Changing a minibinder against a NUDIX domain protein

The surface this binder covers, on a NUDIX domain-containing protein from Lichenihabitans, combines a glycine-rich stretch of strand, a helix bearing several glutamates, and loops that present aromatic side chains.

Target sequence: MKRPTLPAWTRRSVERAIHVGALLTRPLTMGVRAMVIDPESRILLLRHSYVPGWHFPGGGVERGETIAVAMQRECREEAGVHVKGAALLHGLFLNRNIDHIAVFVVRDFTRDAAPQPDWEIVETGFFKPSDLPPGTTDATRRRIAEVLDRVPPAETW

Starting binder, 67 residues: GVVRLRGISFFIFKRFLRAYRRHLEARGLPLPDMRGDERRFDEDDPSPTLPDDPDILAFFAAFLAAQ

All structures and binding effects described here are computed, and none is measured.

At the start, the binder's first helix lays Phe10 against the target's Arg33, His48, Tyr50 and Val51, and Phe11 against a patch that includes Gly31, Gly59 and Ile101. Its Lys14 and Arg18 pair with target glutamates. Each design below makes one change in the binder and is compared with the working design, the best so far.

1. Q: Does p.Thr49Pro improve complementarity with the target? A: No, predicted binding is about the same. Thr49, in the binder's third strand, hydrogen-bonds to the backbone of the target's Tyr50. Proline, which has no backbone NH, only rests against that residue. New contacts elsewhere, including a salt bridge from binder Arg21 to target Asp118, may offset the loss. Thr49 stays.

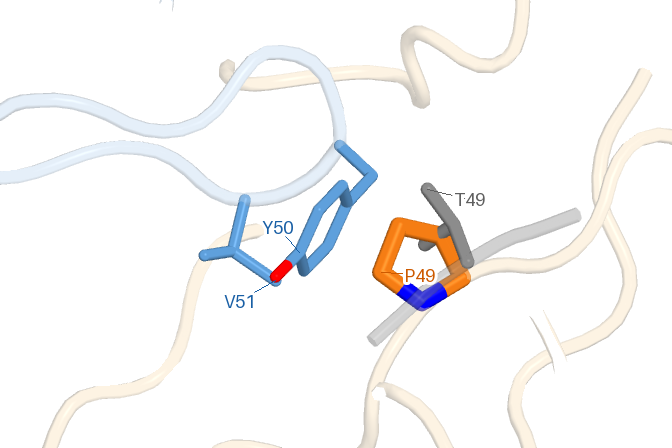
The p.Thr49Pro change beside target Tyr50 and Val51, with the old side chain gray, the new one orange and target residues blue. The close-ups each come from a single predicted structure, whose polar contacts are dashed; only those that persist from model to model count as bonds in the text.

2. Q: Is p.Ser9Leu a good or bad idea for binding? A: A bad idea; predicted binding drops. Ser9, in the loop before the binder's first helix, hydrogen-bonds to the target's Asp99. Leucine cannot, and leans on target Thr29 and Ile98 instead, while binder Phe11 loses contact with target Ile101. The added nonpolar contact apparently fails to replace a small, polar fit. Ser9 stays.

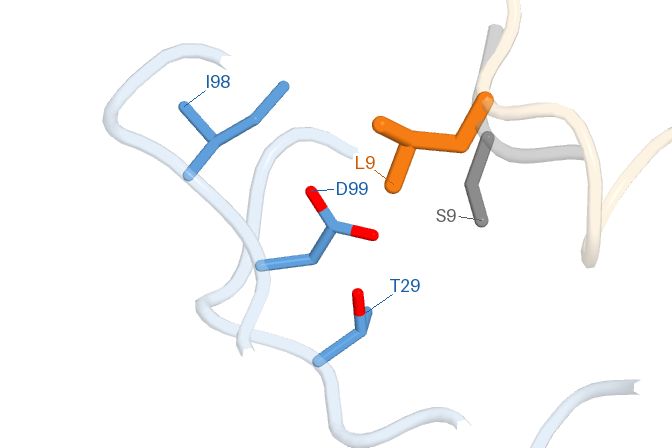
The p.Ser9Leu change with target Thr29, Ile98 and Asp99.

3. Q: Which direction does binding move with p.Leu5Phe? A: Upward, in the prediction. Leu5, in the binder's first strand, only grazes the target's Ile18, and phenylalanine makes no lasting target contact, so the contacts leave the gain unexplained. Phe5 enters the working design.

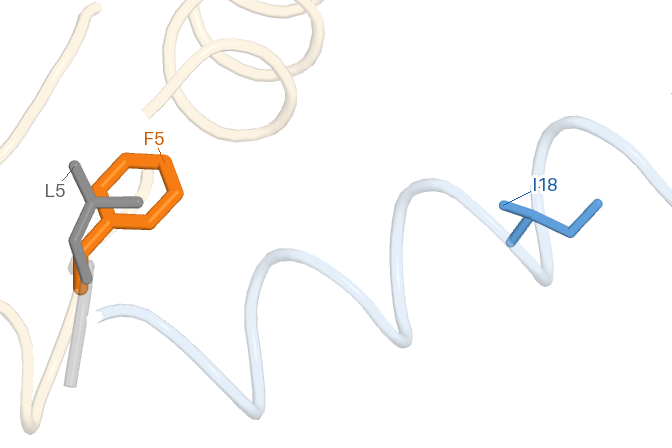
The p.Leu5Phe change near target Ile18.

4. Q: Does p.Phe10Met improve the fit at the interface? A: No, modelled binding is essentially unchanged. Methionine in the binder's first helix keeps the ring's contacts with target Tyr50 and Val51 but gives up Arg33 and His48. A flexible hydrophobic side chain seems sufficient here, though it brings no advantage. Phe10 stays.

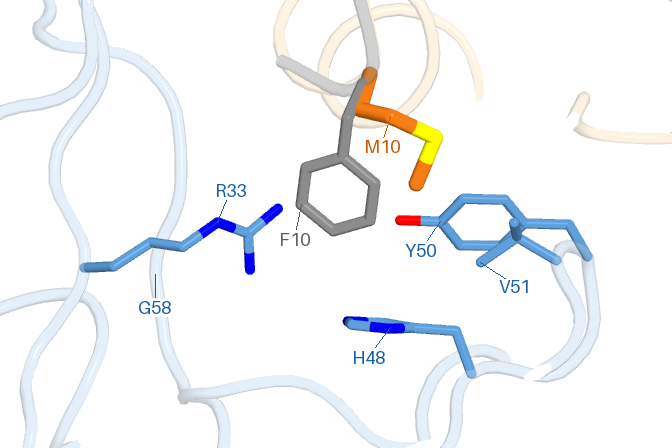
The p.Phe10Met change among target Arg33, His48, Tyr50, Val51 and Gly58.

5. Q: What about p.Arg39Ile, good idea or bad? A: A good idea; predicted affinity rises sharply. In the working design, this binder loop arginine lies against the target's Val51 and hydrogen-bonds to its backbone. Isoleucine merely brushes target Tyr50, too little to explain the gain. Elsewhere, binder Gly7 gains a backbone hydrogen bond to target Arg26, Lys14 settles against target His48, and Arg15 bonds to the backbone of target Val61, while binder Thr49 loses its backbone pairing with Tyr50. The benefit may therefore come from a reseating of the binder. Ile39 joins Phe5 in the working design.

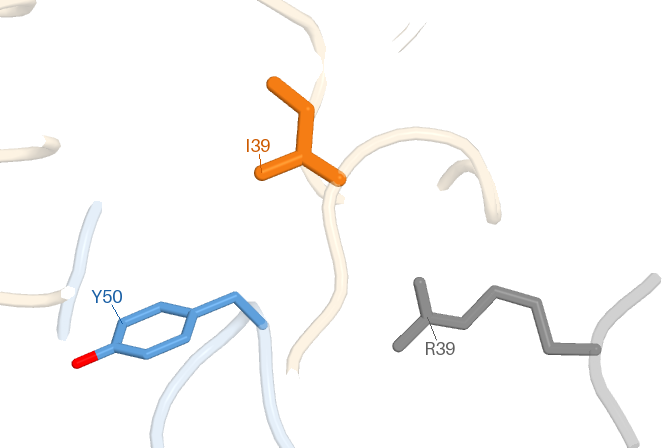
The p.Arg39Ile change near target Tyr50, with the old binder laid onto the new pose.

6. Q: Which way does p.Arg18Tyr move binding? A: Downward, by the computation. From the binder's first helix, Arg18 forms salt bridges with target Glu74, Glu77, Glu78 and Glu120, despite the like charge of target Arg73 nearby. Neutral tyrosine holds no stable contact. Binder Lys14 picks up Glu74 and Glu120 but loses its hydrogen bond to target His48. This acidic patch probably needs the positive charge, and Arg18 stays.

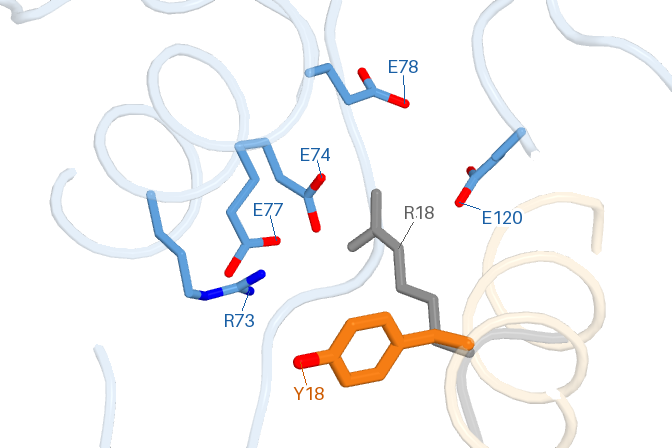
The p.Arg18Tyr change facing target Arg73, Glu74, Glu77, Glu78 and Glu120.

7. Q: Does p.Arg15Lys make the surfaces more complementary? A: No, predicted binding is about level. Arg15, also in the binder's first helix, bonds to the backbone of target Val61 and forms a salt bridge with Glu62. Lysine keeps the charge but only skims Glu62, and the link from binder Gly7 to target Arg26 disappears. These interactions seem dispensable. Arg15 stays.

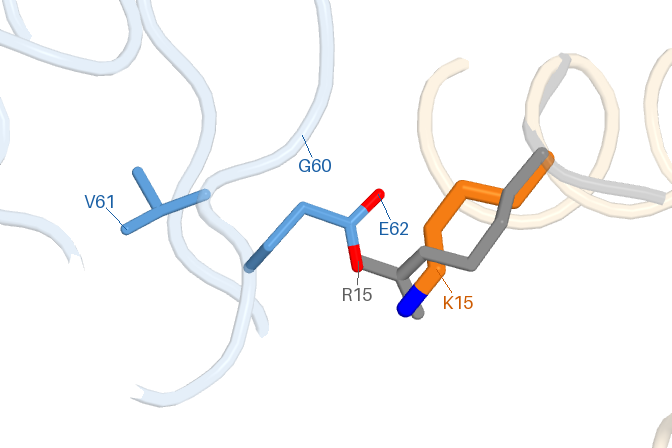
The p.Arg15Lys change beside target Gly60, Val61 and Glu62.

8. Q: Good idea or bad idea, p.Arg6Pro? A: Neither, really; modelled binding holds steady. Arg6, in a binder loop, has only a glancing contact with target His19, and proline has no persistent one. Binder Val3 also leaves target Glu15, and the Gly7 bond goes again. This edge of the interface appears forgiving. Arg6 stays.

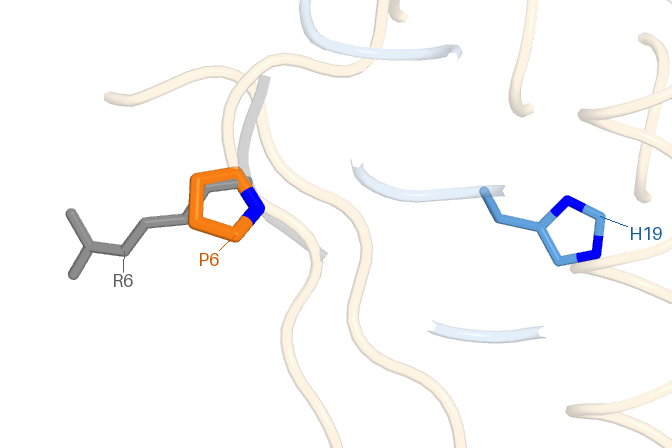
The p.Arg6Pro change near target His19.

9. Q: Where does binding go with p.Ile8Val? A: Nowhere; the prediction stays flat. Either side chain in this binder loop only brushes the target's Ile98, so trimming a carbon probably removes little useful surface. The Gly7 bond is again lost without evident cost. Ile8 stays.

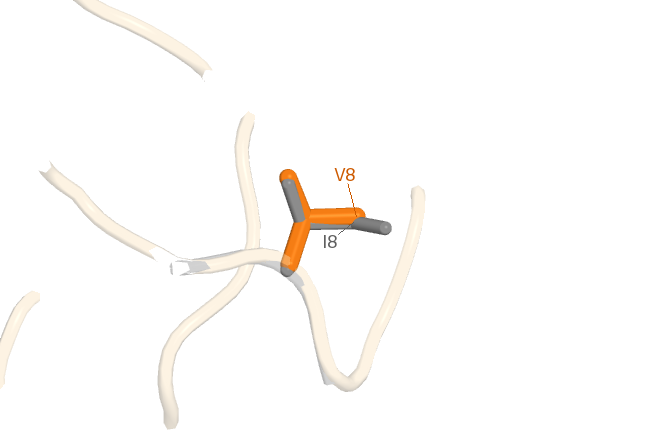
The p.Ile8Val change, with no target residue close enough to be drawn.

10. Q: Does p.Arg40Gln improve complementarity? A: No, computed binding is much the same. Arg40, in the binder's second strand, hydrogen-bonds to the backbone of target Ser49 and lies against Tyr50. The shorter, neutral glutamine makes only faint contact with these and Pro52. Arginine's closer fit apparently contributes little, but the working design keeps it.

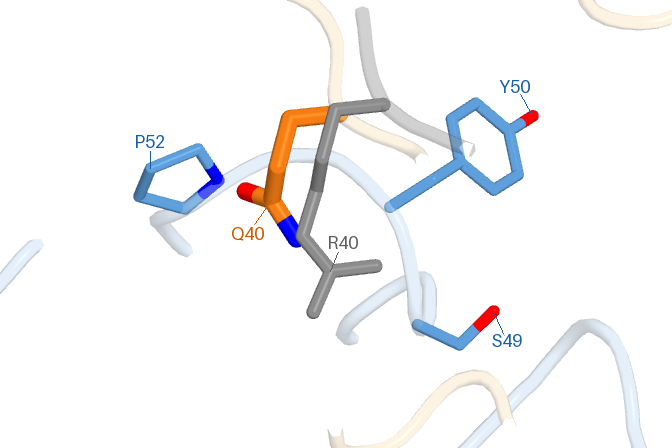
The p.Arg40Gln change alongside target Ser49, Tyr50 and Pro52.

11. Q: Is p.Arg4Lys good or bad for binding? A: Neither; expected affinity holds. This position in the binder's first strand has no sustained target contact with either side chain, and the charge is conserved. Binder Val3, Gly7 and Asp52 lose their links to target Glu15, Arg26 and Arg11, respectively, suggesting that these count for little. Arg4 stays.

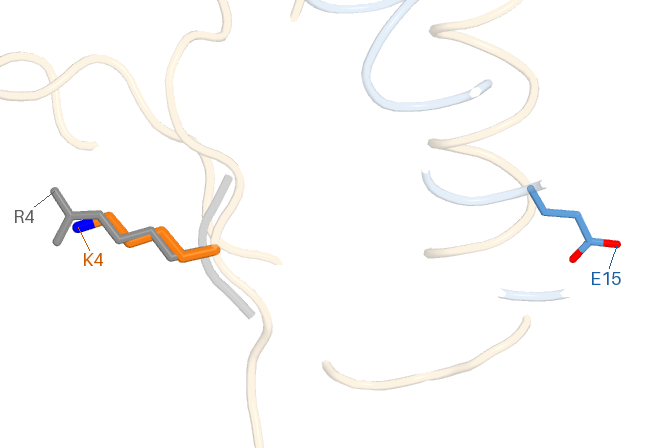
The p.Arg4Lys change with target Glu15.

12. Q: Which direction does binding take with p.Phe5Leu? A: Neither up nor down, as modelled. In the working design, Phe5 now rests on the target's Ile18. Restoring leucine removes that contact, along with the one from binder Ala61 to Ile18. The advantage seen in design 3 thus does not reappear with Ile39 present, and may depend on context. Phe5 stays.

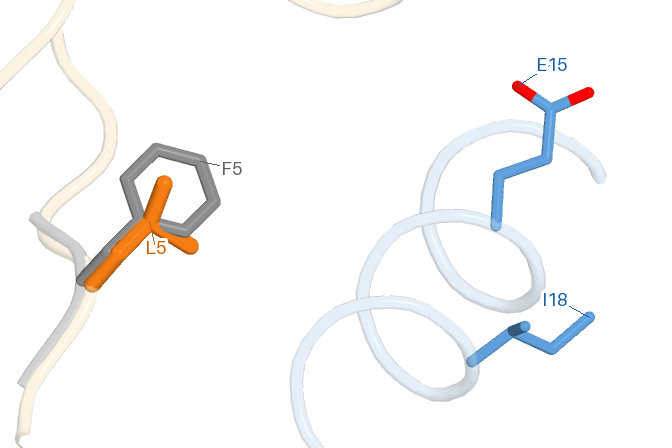
The p.Phe5Leu change near target Glu15 and Ile18.

13. Q: Does p.Pro46Trp give a better fit to the target? A: No, predicted binding worsens. Pro46, in a binder loop, sits against target Arg96 and Ile98. Tryptophan keeps Arg96 but trades Ile98 for Asn95, while binder Ser9 and Phe10 lose their packing on target Asp99 and His48, respectively. The bulky ring, or the loss of proline's rigidity, may unsettle these neighboring contacts. Pro46 stays.

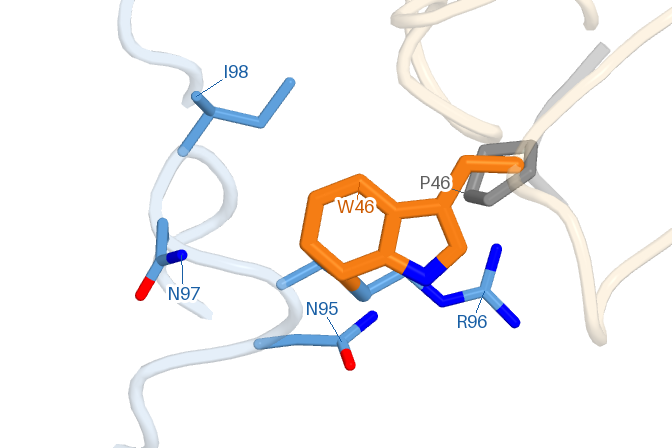
The p.Pro46Trp change beside target Asn95, Arg96, Asn97 and Ile98.

14. Q: And p.Asp52Glu, good idea or bad? A: Neither; predicted binding barely moves. Asp52, in a binder loop, forms a salt bridge with the target's Arg11. The longer glutamate has the same charge but keeps no regular contact. As in design 11, this bridge looks expendable. Asp52 stays.

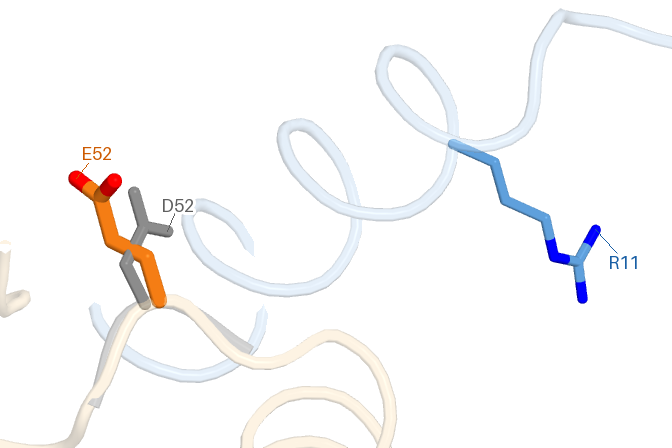
The p.Asp52Glu change near target Arg11.

15. Q: Which way does binding move with p.Ser9Tyr? A: Downward, in the model. Tyrosine has a hydroxyl, as serine does, but carries it much farther from the binder's loop. It loses the hydrogen bond to target Asp99 and only grazes Thr29, while binder Phe11 comes away from target Asp99 and Ile101. Reach seems to matter as well as chemistry. Ser9 stays.

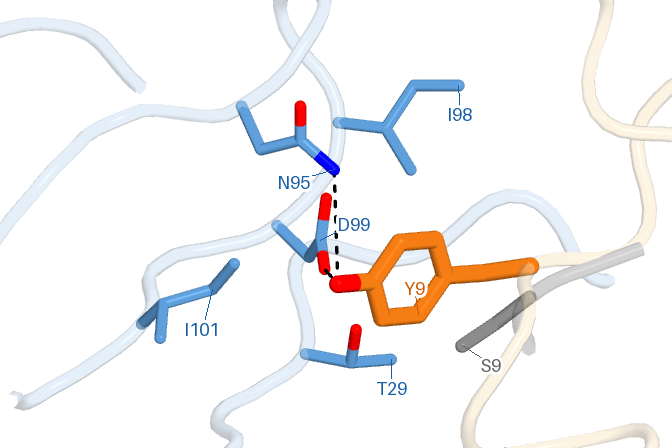
The p.Ser9Tyr change among target Thr29, Asn95, Ile98, Asp99 and Ile101.

16. Q: Does p.Ser9Lys improve complementarity at the interface? A: No, computed binding worsens. Despite its positive charge, lysine does not pair with target Asp99. It bonds to the backbone of target Pro27 and Ile98 and lies on Thr29 and Ile98. Binder Asp44 gains a salt bridge to target Arg96, but Phe10 and Phe11 lose contact with target His48 and Asp99, respectively. Leucine, tyrosine and lysine all forfeit serine's hydrogen bond and disturb Phe11, a likely shared cause of their decline. Ser9 stays.

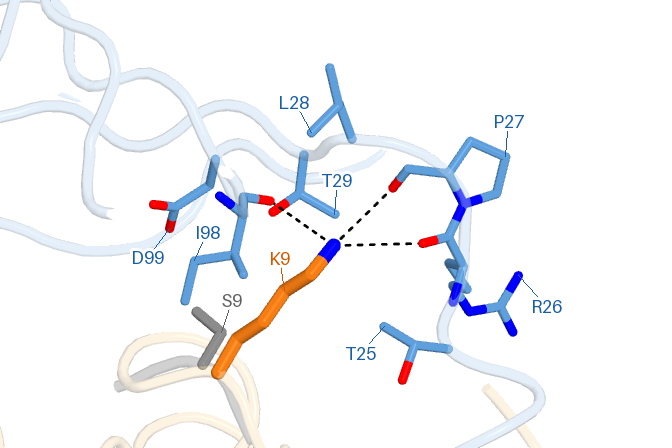
The p.Ser9Lys change with target Pro27, Thr29, Ile98 and Asp99.

The best design overall is design 5, p.Leu5Phe + p.Arg39Ile. It has a confidently modelled interface and is predicted to bind far better than the starting binder.

Final binder sequence: GVVRFRGISFFIFKRFLRAYRRHLEARGLPLPDMRGDEIRFDEDDPSPTLPDDPDILAFFAAFLAAQ

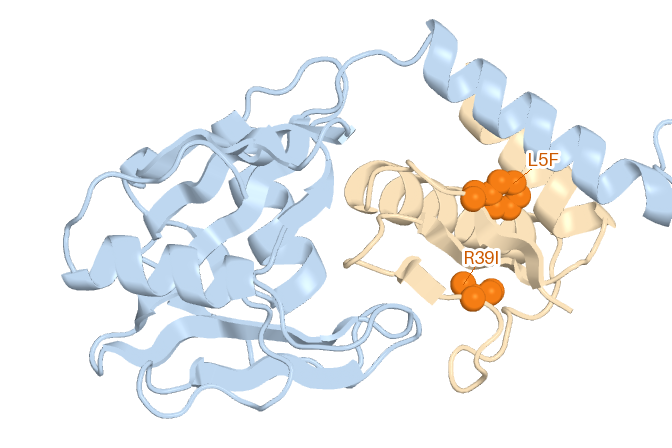
The whole final complex, with the target pale blue, the binder pale orange and side chains that differ from the start as orange spheres.

What does this target want from a binder? The predictions favor a small hydrogen-bonding serine at binder position 9, facing target Asp99, and a positive arginine at 18, facing the glutamate cluster. They favor compact proline at 46, against target Arg96 and Ile98, and accept either phenylalanine or methionine at 10, against target Tyr50 and Val51. Isoleucine in place of arginine at 39 gives the largest predicted gain, probably indirectly, while the case for phenylalanine at 5 is less firm.

The modelled interface also rests on binder Phe11 over the glycine-rich patch, Lys14 beside target His48 and Glu78, Phe13 and Leu17 on target Tyr50, and Arg21, Leu31, Pro32 and Met34 around target Trp119, although no design tests these positions. The changes tried at binder positions 4, 6, 8, 15, 40, 49 and 52 make little predicted difference. What the predictions argue against is a larger side chain at 9, a neutral aromatic at 18 and a bulky ring at 46, even when the replacement brings new contacts.